# Shaping a minibinder against thioredoxin

The target is thioredoxin: MPDTDTTTALTTVSDATFAPTVLNSPRPVLVEFTAHWCPPCRMIEPVLTEIAAENADHLTVVQLDVDTNPVTTAAYGVLSMPTLMLFRDGEPVRTLVGARAKRRLLNELSEVL

The starting binder is: DEEYEKGMLGLIRFSVKNNTSRELFASWAEQFAYLMLDQDEDESEEDFEKRVERHKKVMVKLFDKRRAAR

Computed backbone of the complex, before any changes:
């Protein structure tokens, strides 16, 4: 088994693509508001990558960089990173602030998926 | 245990290097603890939270010490 981490990059969205990718999506979208200066954001990236792969048939997972996308970040009042928002039918139905282990994250999302 | 120590020391070094505020570091330390520690089957939620807080306090103390020594 290789020791090299070959992490597939998650899909990113921007202020310009947020509406078509997230708000108009026919399926739930888990959005991570992230920043490159944020160590907890880097620590949960493998967790989010696994969740995205395991739920690809019914969930979309995307990242939005708060430093380069201030309009969306401000619109949803995001003040700390990481913040995870689950969108369904164009509305945020769950907001989770802070990094957490995969099991806890999945439990918190299962009620609305 | 060795994974935890490596991660903790890495987070502290990163935070000191980047002049991270004590408040922000404390938040990261708490998140790190929640990420790295699992609640034992026979551990109450209250006891798990106390364990996380203990780890966070140790990390903040080490952060303060390294920041003061630079």
């Amino acid at each position: 088994m290789p020791d090299t981490d070959t992490t597939t990059a998650l899909t990113t969205v921007s202020d310009a693509t947020f509406a078509p990718t997230v708000l108009n999506s026919p399926r739930p979208v888990l959005v991570e508001f992230t920043a490159h200066w944020c160590p907890p954001c880097r620590m949960i990236e493998p967790v989010l990558t696994e969740i995205a792969a395991e739920n690809a048939d019914h969930l979309t997972v995307v990242q939005l960089d708060v430093d380069t996308n201030p309009v969306t970040t401000a619109a949803y009042g995001v003040l700390s990173m990481p913040t995870l928002m689950l969108f369904r039918d164009g509305e945020p139905v769950r907001t989770l602030v802070g990094a957490r282990a995969k099991r806890r994250l999945l439990n918190e999302l299962s009620e609305v998926l | 245990d060795e994974e935890y120590e490596k991660g903790m020391l890495g987070l502290i070094r990163f935070s000191v290097k980047n002049n991270t505020s004590r408040e922000l570091f404390a938040s990261w330390a708490e998140q790190f603890a929640y990420l790295m520690l699992d609640q034992d089957e026979d551990e109450s939620e209250e006891d798990f939270e106390k364990r996380v807080e203990r780890h966070k306090k140790v990390m903040v103390k080490l952060f303060d010490k390294r920041r003061a020594a630079r």

All structures and binding effects described here are inferred by computation, not observed in experiments.

## The binder's second helix and its neighbours

What does Trp28→Val/Leu35→Ile do to the binder? Both residues sit in helix 2, where Trp28 rests against the target's Trp37, Pro39 and Pro40, and Leu35 against its Met43 and Ile44.

Prediction: The candidate is far less likely to bind, by the model, and the starting design remains the incumbent. No reliable bound arrangement emerges. Losing the broad tryptophan ring is a plausible cause, but the two substitutions cannot be separated.

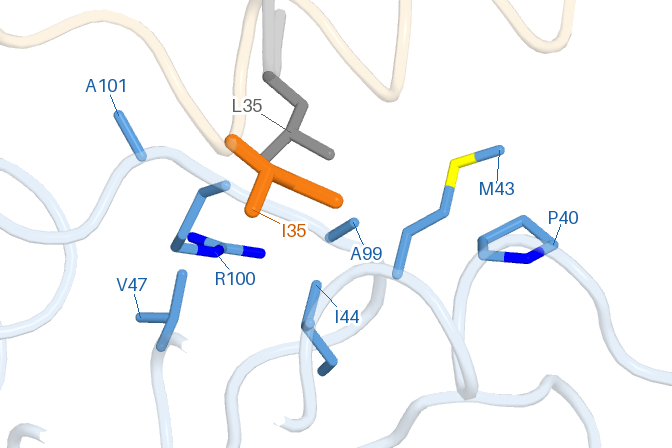
Leu35→Ile near target Met43 and Ile44, with the old side chain gray, the new one orange and target residues blue. Dashes in these pictures mark polar contacts in a single prediction; a bond that most other predictions lack is treated as absent in the text.

What about Tyr34→Met/Leu35→Val in the same helix? Binder Tyr34 only grazes target Ala101, while Leu35 lies against target Met43 and Ile44.

Prediction: The pair is computed to be strongly favorable and becomes the incumbent. Met34 meets the target's Arg100 and Arg104, and Val35 its Ala99 and Arg100. Flexible methionine may follow the arginines' long side chains better than a rigid ring, though either substitution could contribute.

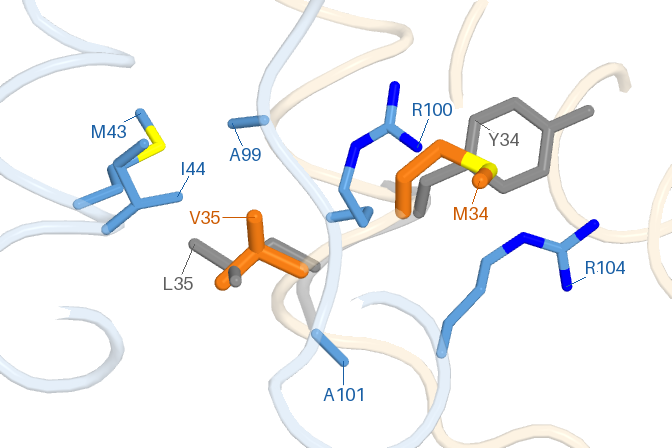
Tyr34→Met/Leu35→Val among target Met43, Ala99, Arg100, Ala101 and Arg104.

How does Phe14→Ile/Gln31→Asn fare? Phe14, in binder helix 1, touches target Pro39. Gln31, in helix 2, contacts target Pro40, Gly98 and Ala99, hydrogen-bonding to the Ala99 backbone.

Prediction: By the model, this candidate is less likely to bind, so the incumbent stays. Asn31 keeps the glutamine's contacts, but Ile14 has no stable partner. Target Met43 loses binder Leu11 and gains Val35 and Met36. The missing contact between ring and proline may explain the decline.

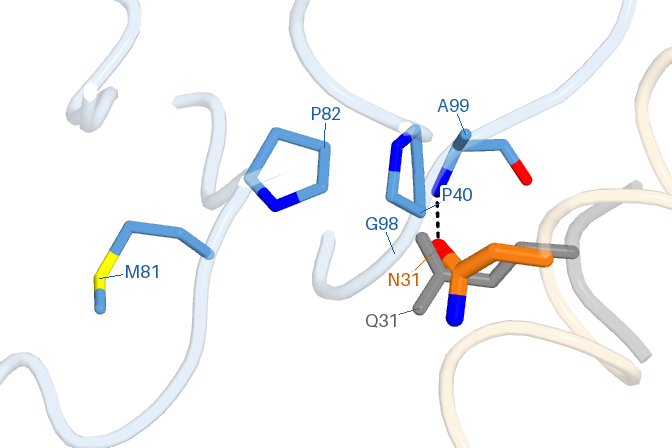
Gln31→Asn beside target Pro40, Gly98 and Ala99.

## Around the target's Arg104 and Trp37

What follows from Glu49→Phe? This glutamate in binder helix 3 makes no lasting contact with the target.

Prediction: The substitution is computed to be favorable and is carried forward. Phe49 lies against target Arg104, probably benefiting from the way an aromatic face accommodates arginine's flat, positively charged end.

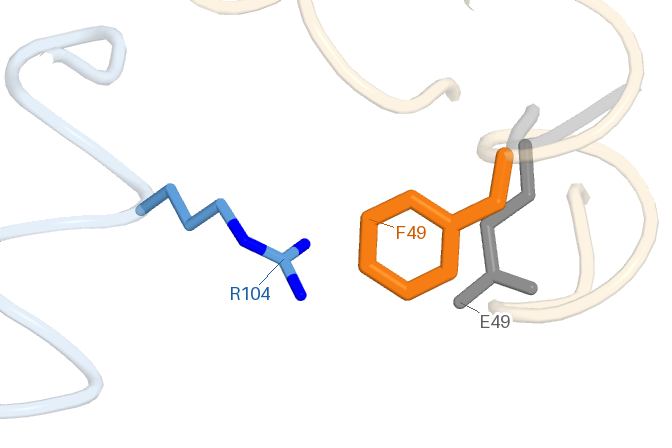
Glu49→Phe next to target Arg104.

What happens with Thr20→Val/Glu45→Asp? Thr20, in a binder loop, has no stable target partner, while Glu45 in helix 3 forms a salt bridge with target Arg104.

Prediction: This candidate is more likely to bind, by the model, and takes over as incumbent. Asp45 keeps the salt bridge, and binder Val20, Phe14 and Asn18 all gain contact with target Trp37. Covering that large ring may supply the benefit, although neither substitution is tested alone.

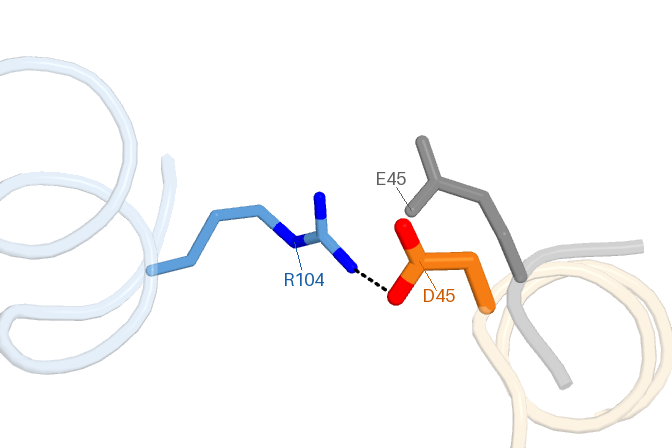
Glu45→Asp next to target Arg104.

Does Lys17→Glu matter? The lysine, in binder helix 1, has no persistent target contact.

Prediction: The change is computed to be about neutral and is not kept. Glu17 also finds no partner, which may be why reversing the charge matters so little.

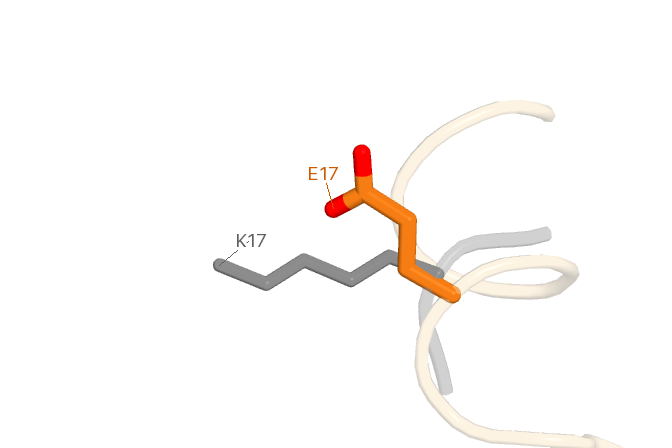
Lys17→Glu, with no target residue near enough to be drawn.

## The binder's first and second helices

What does Met34→Tyr, a return to the starting residue, do? In the incumbent, Met34 leans on target Arg100 and shares a backbone-to-backbone hydrogen bond with target Ala101.

Prediction: The reversal is computed to be strongly unfavorable, so Met34 stays. Tyr34 merely brushes target Ala99, Arg100 and Ala101, and the hydrogen bond is gone. This isolates position 34 and suggests that methionine lets the backbones approach more closely than the bulky ring does.

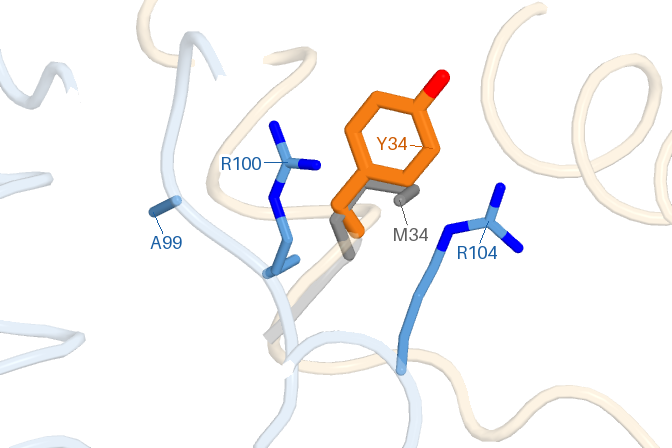
Met34→Tyr beside target Ala99, Arg100 and Arg104.

How about Leu11→Tyr? In binder helix 1, Leu11 nestles against target Pro39 and Met43.

Prediction: Binding is less likely, by the model, and Leu11 is retained. Tyr11 keeps both partners and adds a hydrogen bond to the Pro39 backbone, while binder Met36 gains contact with target Met43. These contacts do not explain the decline.

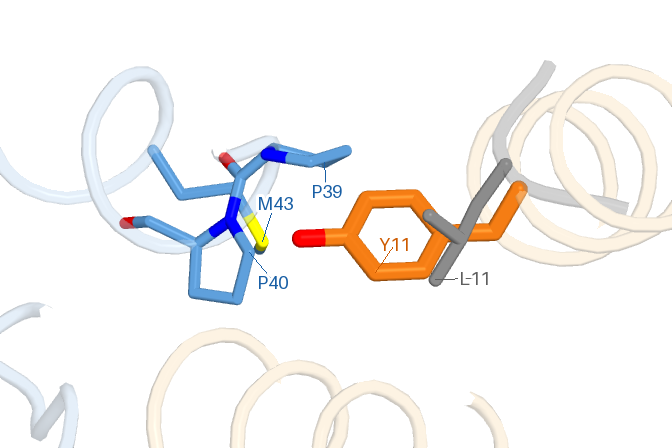
Leu11→Tyr beside target Pro39, Pro40 and Met43.

Where does Phe32→Trp/Asp40→Asn lead? Phe32 in binder helix 2 presses on target Met43, and Asp40, in a binder loop, just skims target Arg103.

Prediction: The pair is computed to be unfavorable and is set aside. Trp32 still meets Met43, while Asn40 has no stable target contact. Either the larger ring or the loss of a negative charge near the arginine could be responsible.

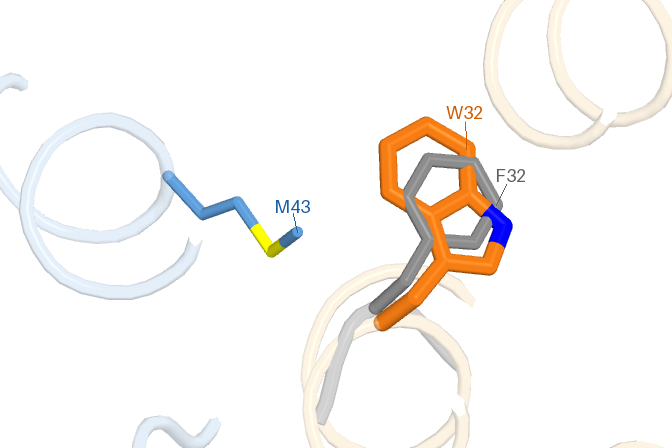
Phe32→Trp beside target Met43.

What is the effect of Asn18→Tyr? This asparagine in binder helix 1 touches target Trp37.

Prediction: By the model, the candidate is about as likely to bind as the incumbent, which stays. Tyr18 also touches Trp37, so a ring here seems tolerated without adding anything.

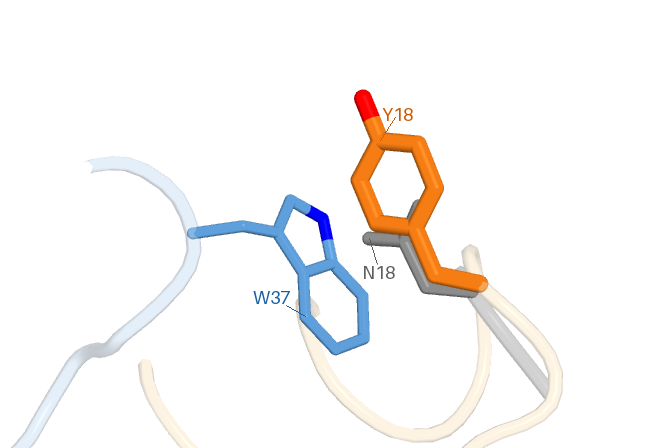
Asn18→Tyr beside target Trp37.

What does Phe32→Trp do by itself? The incumbent's Phe32 rests on target Met43.

Prediction: Alone, the substitution is computed to be unfavorable, and Phe32 remains. Trp32 keeps the same partner, so the contacts offer no explanation, though the larger ring may fit less comfortably. It could account for the earlier pair's decline without any help from Asp40→Asn.

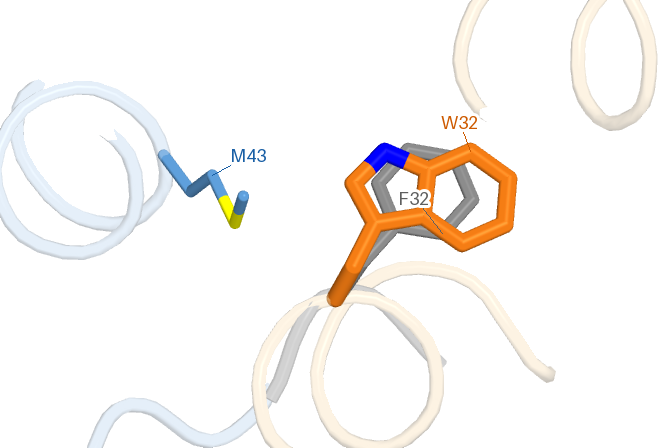
Phe32→Trp with target Met43.

How does Leu11→Val/Val35→Met compare? Binder Leu11 contacts the target's Pro39 and Met43, and binder Val35 its Met43, Ala99 and Arg100.

Prediction: The candidate is far less likely to bind, by the model, and is dropped. Val11 loses steady contact, while Met35 keeps the valine's partners and adds target Ile44. Binder Met36 reaches target Met43, but binder Asn18 and Val20 leave target Trp37. Shortening one side chain while lengthening another may tilt the binder away from that ring.

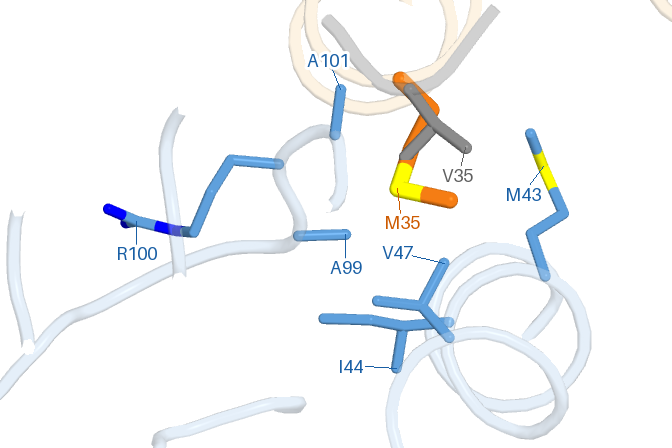
Val35→Met among target Met43, Ile44, Ala99 and Arg100.

## Across the interface, from the target's Trp37 to its Arg104

What comes of Asn18→Met/Phe49→Gln? Binder Asn18 sits against target Trp37, and binder Phe49 against target Arg104.

Prediction: Together they are computed to be strongly unfavorable, leaving the incumbent in place. Neither new residue holds a target contact, and binder Phe14 and Val20 also lose Trp37, although binder Met34 picks up Arg104. Loosening both patches at once probably explains the size of the decline.

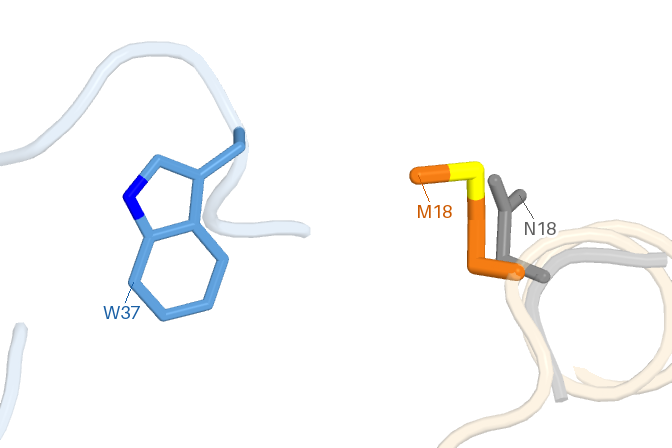
Asn18→Met near target Trp37.

And Val35→Trp/Asp45→Lys? Binder Val35 touches target Met43, Ala99 and Arg100, while binder Asp45 forms a salt bridge with target Arg104.

Prediction: The model makes this candidate much less likely to bind, and it is not adopted. It cannot be placed on the target with confidence. Tryptophan may crowd the valine's site and lysine may repel Arg104, but their separate effects are unknown.

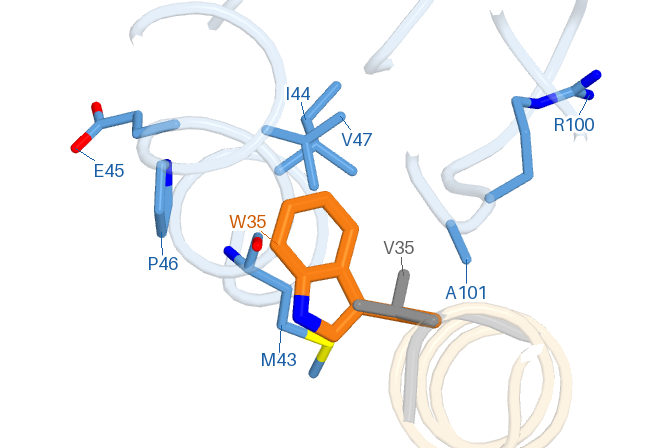
Val35→Trp overlaid on the incumbent's pose, near target Met43, Ile44, Arg100 and Ala101.

What if Phe49→Glu restores the starting residue? The binder's phenylalanine lies against target Arg104.

Prediction: This reversal is computed to be unfavorable, so Phe49 is kept. Glu49 forms a salt bridge with Arg104, and binder Met34 gains contact there, but binder Gln39 loses its hydrogen bond to that arginine and Asp45 its salt bridge. The glutamate appears to compete with existing polar partners, whereas the ring complements them.

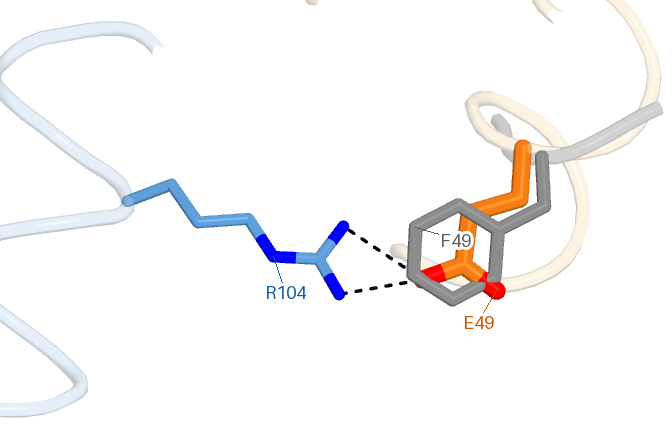
Phe49→Glu next to target Arg104.

How does the binder respond to Trp28→Met/Gln39→Trp? Trp28 covers target Trp37, Pro39 and Pro40. Gln39, in a binder loop, makes a backbone hydrogen bond to target Arg103 and also hydrogen-bonds to target Arg104.

Prediction: The pair is computed to be strongly unfavorable, and the incumbent stands. No dependable complex is predicted. Losing the ring at 28, the polar side chain at 39, or both could be the cause.

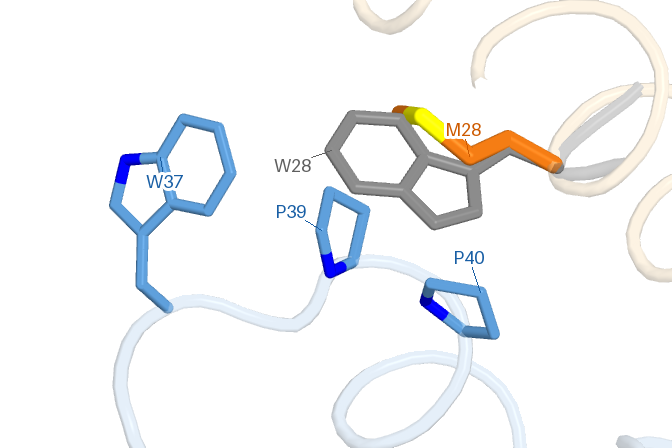
Trp28→Met overlaid on the incumbent's pose, beside target Trp37, Pro39 and Pro40.

## The whole interface

The best design carries Thr20→Val/Tyr34→Met/Leu35→Val/Glu45→Asp/Glu49→Phe. By the model, it is far more likely to bind than the start, and its interface is predicted with confidence.

Its sequence is: DEEYEKGMLGLIRFSVKNNVSRELFASWAEQFAMVMLDQDEDESDEDFFKRVERHKKVMVKLFDKRRAAR

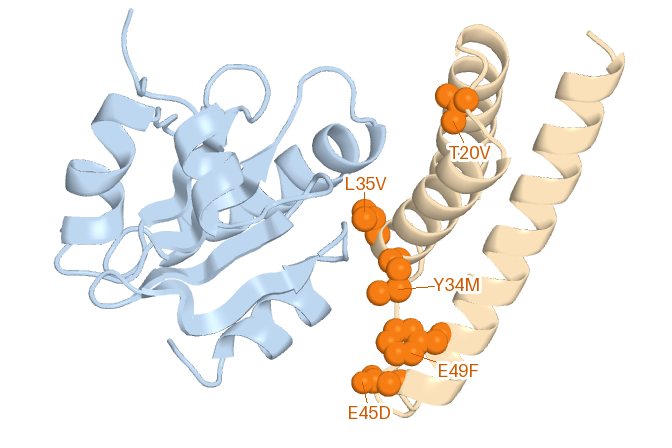
The whole final complex, with thioredoxin pale blue, the binder pale orange and side chains that differ from the start as orange spheres.

The predictions favor a largely nonpolar cover over thioredoxin's Trp37, Pro39, Pro40 and Met43. The binder supplies rings at Phe14, Trp28 and Phe32 and aliphatic side chains at Leu11 and Val20, while position 18 accepts asparagine or tyrosine. Along the target's Gly98 to Ala101 loop, the favored design makes hydrogen bonds to the backbone through Gln31 and flexible Met34, with compact Val35 alongside. Around target Arg104, it combines polar Gln39, acidic Asp45 and aromatic Phe49.

Single substitutions give the clearest predictions of what to avoid in the binder: tyrosine at 11 or 34, tryptophan at 32 and glutamate at 49. Paired substitutions argue, less directly, against removing the rings at 14 and 28, enlarging 35 or 39, and placing a positive charge at 45. Throughout, the predictions favor new contacts that leave the existing partners of the target's Trp37 and Arg104 in place.